The target is a bacterial GDP-mannose pyrophosphatase, an enzyme that hydrolyses a nucleotide sugar. The site on it combines a charged helix, the edge of a beta sheet and an exposed loop. The binder is an 80-residue minibinder.

Target sequence: MSQWIRTASAPLGDFRVFTLREDILRSPRTGTEHSYYVIEAPDWVNVIAVTTDEQIVLIRQHRAGTGHATLEIPGGMVDPGETPLEAARRELSEETGFVSDDWTELGRVSPNPAIQSNSCFTFLARDARRAGPQQLDGTEDIAVELHHREALHERITSGEIDHALVVAAAYWWKVS

Starting binder sequence: MPPGRRVRLTPDEERYFEISLRLRRKMRERGANPNDPEAFLAAVRANLSGDELRFVLEMIAYREAYSEEFRRRARELLRQ

Backbone model:
């Protein structure tokens, strides 16, 4: 027995931006069954956007999970009918007003494979430029901050940026 | 490590993206939810006409990221 087998799966709740399910998995080692709880969420994207004058577009927003403001890069959920690239372009535009014509897919991570089913895709947008105002919805209050391009790694090293997916994005950028 | 892969939308995908972003803005101005595929289709029908409407319905009809039921609805509208 070389793999876990899902022998049952049931939804437990729908919370708008994710659902919760219980899976029953059978161990390949012991043959015994166990309950595991999985958060189903849409795929996510985030964007490292570097402006034509070598700044990086960061955002600051309150995060309910930690109860305080977090310094981050732009990003969000992939909406129904979108590809990750389309979502990345849309989120950059809507959250910051910046656009770019030069995109690179840098990498993909599983945000938390123990309990989440989704992926987060990281993109690099080069030569980003402001093309209009933010287009935020009522659940968003996002401040745009332009920093020198080295700030992403510097603020991660100092601990000012501690968002795991931003750290992962910075890794992809560094190794690209 | 090799650099990441440059990515771009095709010309048709670029056109669809631009139209969609414009529609999402109009939807927000009217209190409609851009993330709801049904509300989005309603906005498509209400705001687009002629070749632009046909183009967008064709893009929806063949986007695998949409459910088959939703794609079928777009195809039905194209036949009208």
């Amino acid at each position: 027995m070389s793999q876990w087998i899902r022998t049952a799966s049931a939804p437990l709740g729908d919370f708008r931006v994710f659902t919760l399910r219980e899976d029953i998995l059978r161990s390949p080692r012991t043959g015994t069954e166990h309950s595991y709880y999985v958060i189903e969420a849409p795929d996510w994207v985030n964007v490292i956007a570097v402006t034509t004058d070598e700044q990086i577009v960061l955002i600051r927003q309150h995060r309910a999970g930690t109860g305080h403001a977090t310094l981050e890069i732009p990003g969000g959920m992939v909406d129904p009918g979108e590809t990750p690239l389309e979502a990345a372009r849309r989120e950059l535009s809507e959250e910051t007003g910046f656009v770019s014509d030069d995109w690179t897919e840098l990498g993909r991570v599983s945000p938390n494979p123990a309990i989440q089913s989704n992926s987060c895709f990281t993109f690099l947008a080069r030569d980003a430029r402001r093309a209009g105002p933010q287009q935020l919805d009522g659940t968003e209050d996002i401040a745009v901050e332009l920093h020198h391009r080295e700030a992403l790694h510097e603020r991660i090293t100092s601990g000012e940026i501690d968002h795991a997916l931003v750290v992962a994005a910075a890794y992809w950028w560094k190794v690209s | 490590m090799p650099p990441g892969r440059r990515v771009r939308l095709t010309p048709d995908e670029e056109r669809y993206f631009e139209i969609s972003l414009r529609l999402r803005r109009k939807m927000r101005e009217r209190g409609a939810n851009p993330n709801d595929p049904e509300a989005f289709l309603a906005a498509v029908r209400a705001n687009l006409s002629g070749d632009e409407l046909r183009f967008v319905l064709e893009m929806i009809a063949y986007r695998e990221a949409y459910s088959e039921e939703f794609r079928r609805r777009a195809r039905e509208l194209l036949r009208q």

All structures and binding effects here are computed, with a model judging each interface, and none is measured. Each design is compared with the template, meaning the best binder so far, and mutations are always in the binder.

## Design 1: position 17

The mutation p.Phe17Tyr adds a hydroxyl to a ring in the first helix that rests against target Glu86, Arg89 and Arg90. The predicted effect is negative, so the template stays. Tyr17 hydrogen-bonds to the backbone of both arginines but leaves Glu86. The new bonds may not repay the lost packing in this setting.

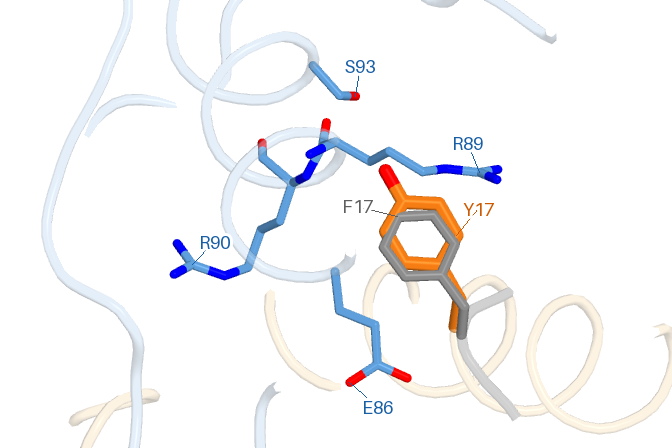
The p.Phe17Tyr mutation beside target Glu86, Arg89 and Arg90, with the old side chain gray, the new one orange and target residues blue. Dashes in these pictures mark polar contacts in a single prediction; the text counts only contacts that most of the models share.

## Design 2: position 65

Loop residue Ala65 touches target Gly81, and p.Ala65Thr makes it larger and more polar. This design is superior by the score and becomes the template. Thr65 hydrogen-bonds to the Gly81 backbone, including a main-chain pairing, and also reaches Glu82. Glycine leaves its backbone exposed, which plausibly suits a small polar partner.

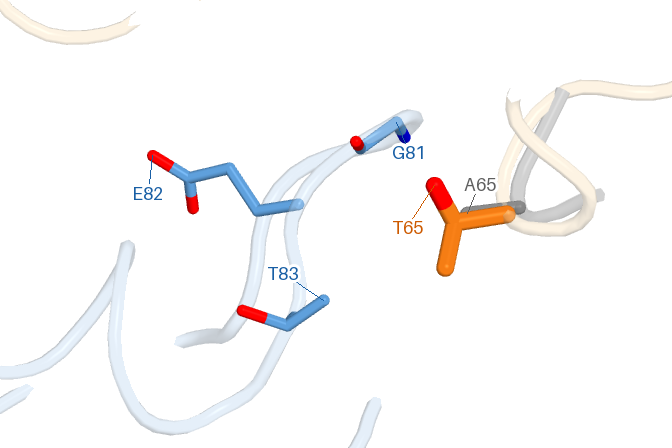
The p.Ala65Thr mutation near target Gly81, Glu82 and Thr83.

## Design 3: positions 17 and 35

Here p.Phe17Tyr comes with p.Asn35Trp. Phe17 lies against target Glu86, Arg89 and Arg90, and loop residue Asn35 against Asp79. The pair is expected to reduce affinity sharply and is dropped. The model cannot place this binder reliably. A bulky tryptophan might disturb the loop, but the two effects cannot be separated.

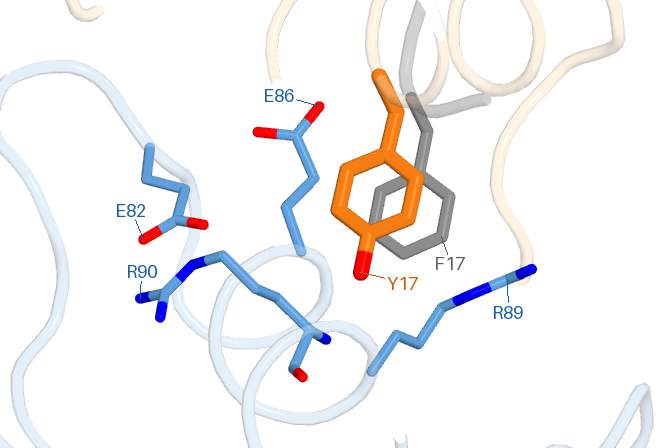
The p.Phe17Tyr mutation with target Glu82, Glu86, Arg89 and Arg90.

## Design 4: positions 5 and 28

Two arginines change through p.Arg5Gly and p.Arg28Tyr. Arg5 pairs its backbone with target Glu105, while Arg28 forms a salt bridge with Glu94. The predicted effect is strongly negative, and the template is unchanged. No dependable binding geometry emerges. Glycine could loosen the strand pairing and tyrosine cannot replace the charge, so either may contribute.

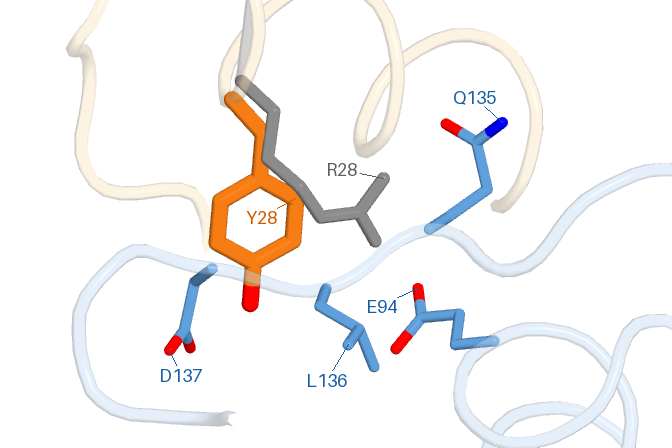
The p.Arg28Tyr mutation, overlaid on the template's pose, near target Glu94 and Gln135.

## Design 5: position 24

Arg24 forms salt bridges with target Asp79 and Glu94 and lies against the like-charged Arg90. With p.Arg24Tyr, the design is far inferior by the score and is set aside. Its placement on the target is uncertain. A positive charge between the two acids probably matters more than any relief from repelling Arg90.

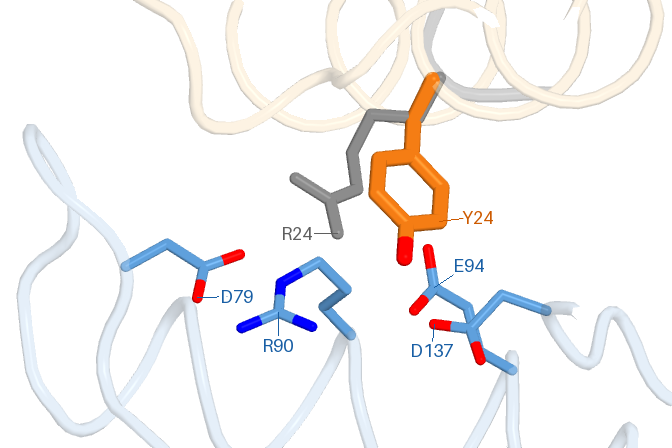
The p.Arg24Tyr mutation, overlaid on the template's pose, among target Asp79, Arg90 and Glu94.

## Design 6: position 5

The single mutation p.Arg5Leu replaces the residue whose backbone bonds to target Glu105. Predicted affinity falls steeply, so Arg5 stays. The model finds no convincing arrangement, which that contact alone does not explain, since leucine can make the same bond. Arg5 also forms a salt bridge with Glu105 in the starting complex, so charge may matter.

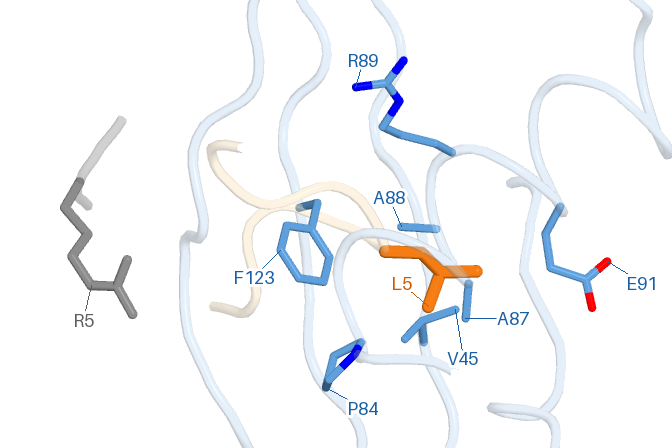
The p.Arg5Leu mutation, overlaid on the template's pose, with target residues including Pro84, Ala88 and Phe123.

## Design 7: positions 17 and 34

This design combines p.Phe17Tyr with p.Pro34Met. Phe17 contacts target Glu86, Arg89 and Arg90, whereas Pro34 has no consistent partner. The predicted effect is positive, and both mutations enter the template.

Tyr17 keeps all three contacts and bonds to the Arg90 backbone, while Met34 only grazes Asp79 and Pro80. Binder Tyr16 now engages Gly81 and Glu86, although Arg24 loses Arg90 and Glu94, and Arg25 loses Gln135. Removing proline may let the binder settle differently, but neither mutation is tested alone on this template.

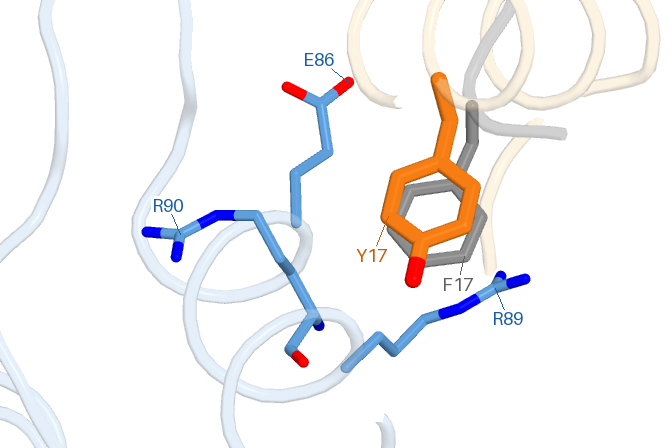
The p.Phe17Tyr mutation against target Glu86, Arg89 and Arg90.

## Design 8: positions 6 and 35

The mutations are p.Arg6Glu and p.Asn35Trp. Arg6 forms a salt bridge with target Asp102, close to Arg126, and Asn35 now bonds to the Arg16 backbone and touches Met77. By the score the result is much inferior, and neither is kept. Glu6 faces Asp102 with the same charge, while Trp35 contacts Arg16 and Val17 without the hydrogen bond. Both changes could be costly.

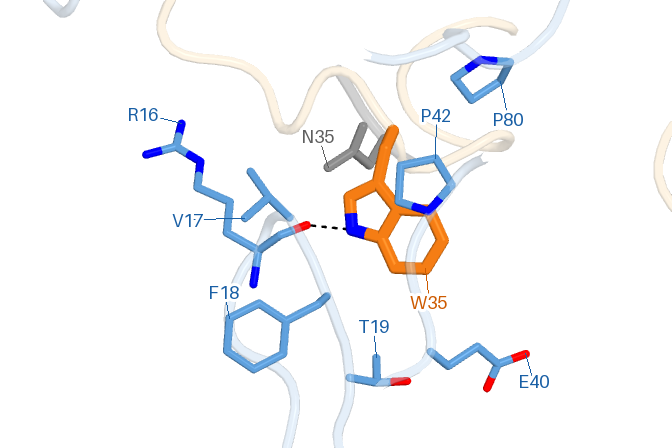
The p.Asn35Trp mutation near target Arg16, Val17 and Pro80.

## Design 9: position 40

Phe40, in the second helix, touches target Gly81 and is replaced through p.Phe40Arg. The predicted effect is neutral, so the template stands. Arg40 finds no lasting partner. Binder Tyr16 loses its contacts, but Arg24 regains Arg90 and Glu94, and Tyr17 bonds to the Arg89 backbone. These shifts may cancel out.

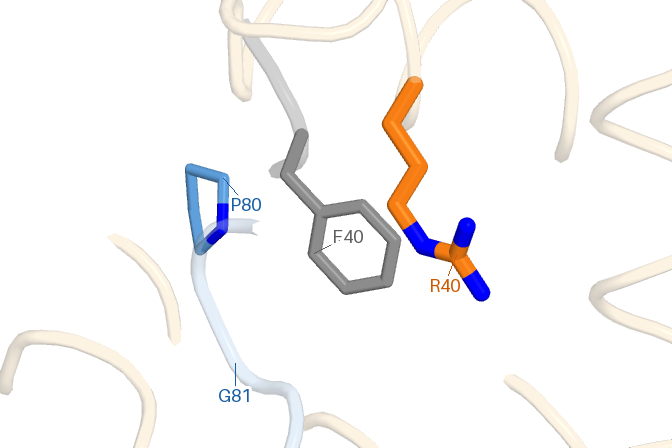
The p.Phe40Arg mutation beside target Pro80 and Gly81.

## Design 10: position 63

Loop residue Arg63 forms a salt bridge with target Glu86, and p.Arg63Leu removes its charge. A large reduction in affinity is expected, so Arg63 is retained. The complex cannot be modelled with confidence. Leucine offers the carboxylate no partner, suggesting that this bridge helps anchor the binder.

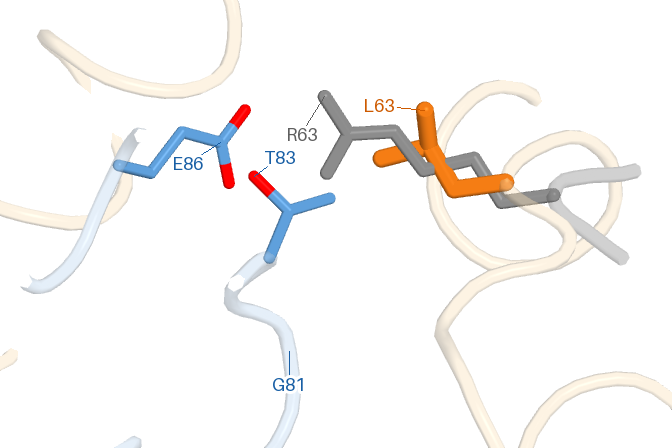
The p.Arg63Leu mutation, overlaid on the template's pose, near target Gly81, Thr83 and Glu86.

## Design 11: positions 17 and 33

Next, p.Tyr17Asn accompanies p.Asn33Tyr. Tyr17 spans target Glu86, Arg89 and Arg90, while Asn33 just brushes Arg16. The design is inferior by the score and is not carried forward. Asn17 reaches only Glu86, and binder Tyr16, Arg24 and Phe40 each lose a contact. Tyr33 rests on Arg16 and bonds to its backbone. Losing the ring at 17 is a plausible cause, though it is not isolated.

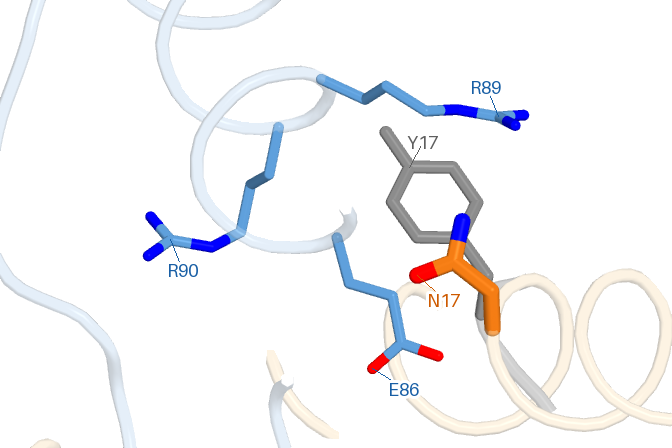
The p.Tyr17Asn mutation facing target Glu86, Arg89 and Arg90.

## Design 12: position 21

Leu21 sits against target Arg90, and p.Leu21Phe enlarges it. The predicted effect is markedly negative, leaving the template as it is. Phe21 still touches Arg90, binder Arg25 gains Gln135 and Arg28 gains Asp79, but Tyr16 loses Gly81 and Glu86. The ring may shift the helix, although Tyr16 loses the same contacts harmlessly in design 9, so the size of the drop is unexplained.

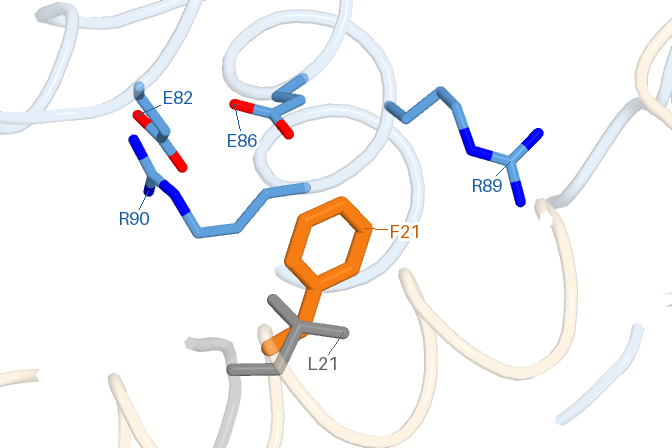
The p.Leu21Phe mutation near target Glu86, Arg89 and Arg90.

## Design 13: position 14

The mutation p.Glu14Ser shortens the acid that forms a salt bridge with target Arg89. It is expected to reduce affinity greatly and is discarded. No reliable docked structure results. Serine has neither the reach nor the charge of glutamate, which probably leaves Arg89 without its counterpart.

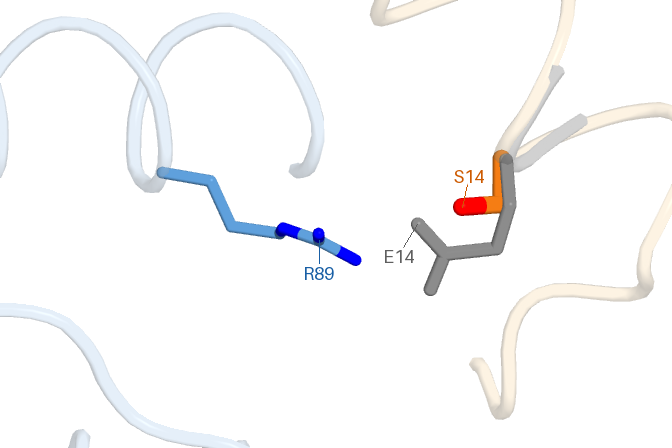
The p.Glu14Ser mutation, overlaid on the template's pose, opposite target Arg89.

## Design 14: positions 40 and 70

Two rings change with p.Phe40Tyr and p.Phe70Ile. Both touch target Gly81, and Phe70 also meets Pro80. The design is roughly equivalent by the score, and the template is kept. Neither new residue holds a steady contact, and binder Tyr16 disengages. Meanwhile Tyr17 bonds to the Arg89 backbone and Arg25 to Gln135, perhaps compensating.

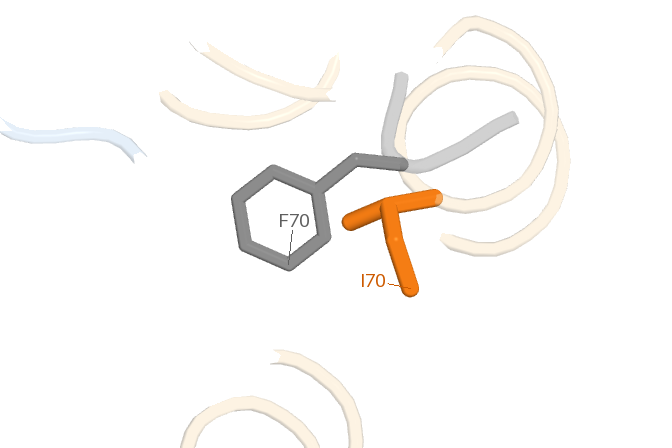
The p.Phe70Ile mutation, with the old binder overlaid on the new pose and no target residue close enough to draw.

## Design 15: position 66

Tyr66 lies against target Gly81 and Glu82 and hydrogen-bonds to their backbone; p.Tyr66Phe removes its hydroxyl. The mutation is expected to enhance affinity and joins the template. Phe66 keeps both packing contacts without the hydrogen bonds. The ring seems to be the useful part, and the hydroxyl may cost more to strip of water than its bonds return.

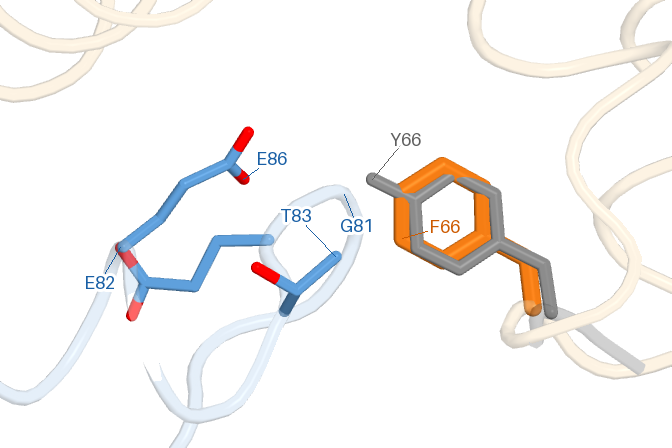
The p.Tyr66Phe mutation beside target Gly81, Glu82 and Thr83.

## Design 16: position 40

Now p.Phe40Tyr is made alone, on the ring touching target Gly81. Predicted affinity is essentially unchanged, so Phe40 remains. Tyr40 keeps that contact, and binder Gly4 gains a backbone bond with Glu105. The hydroxyl makes no bond to the target, consistent with a tolerant position.

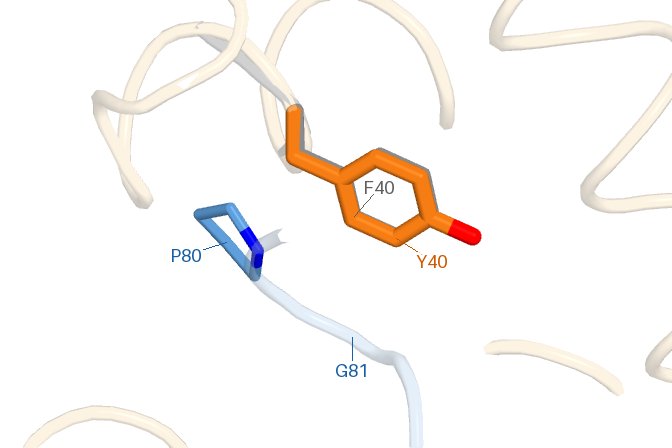
The p.Phe40Tyr mutation next to target Pro80 and Gly81.

## What the predictions favor

The best binder overall is design 15, carrying p.Phe17Tyr, p.Pro34Met, p.Ala65Thr and p.Tyr66Phe. It is far superior to the start by the score, and its interface is confidently modelled.

Final binder sequence: MPPGRRVRLTPDEERYYEISLRLRRKMRERGANMNDPEAFLAAVRANLSGDELRFVLEMIAYRETFSEEFRRRARELLRQ

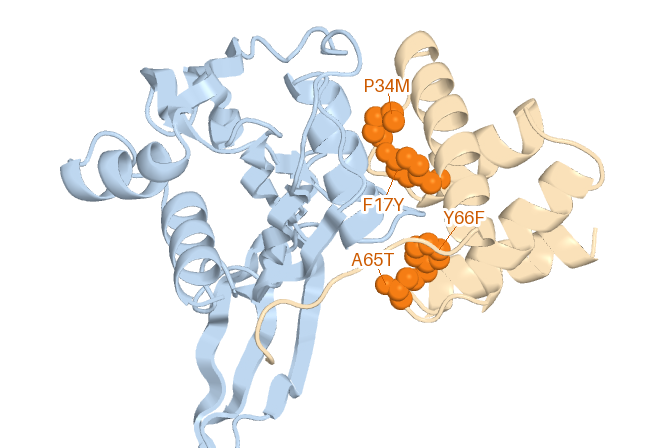
The final complex, with the target pale blue, the binder pale orange and side chains that differ from the start as orange spheres.

The predictions favor matched charges: binder Glu14 opposite target Arg89, Arg63 opposite Glu86, and Arg24 by Asp79 and, in the final complex, Glu82. Arg5 is also preferred, pairing with the sheet edge at Glu105. Arg6 against Asp102 and Arg28 against Glu94 look worth keeping, though both are changed only in pairs.

Binder Val7 and Leu9, never mutated here, cover the patch around target Leu85. Along the target helix, the model prefers leucine at binder position 21 and appears to want a ring at 17, with tyrosine succeeding only alongside Met34 and Thr65. At the Gly81 loop it favors phenylalanine at 66 and threonine at 65, although Thr65 shows no steady contact in the final complex. Position 40 is permissive, and 70 may be too.

On these predictions, avoid neutralizing the charged anchors or putting a ring at 21, and be wary of an acid at 6 or tryptophan at 35. Extra hydrogen bonds alone do not guarantee better predicted binding.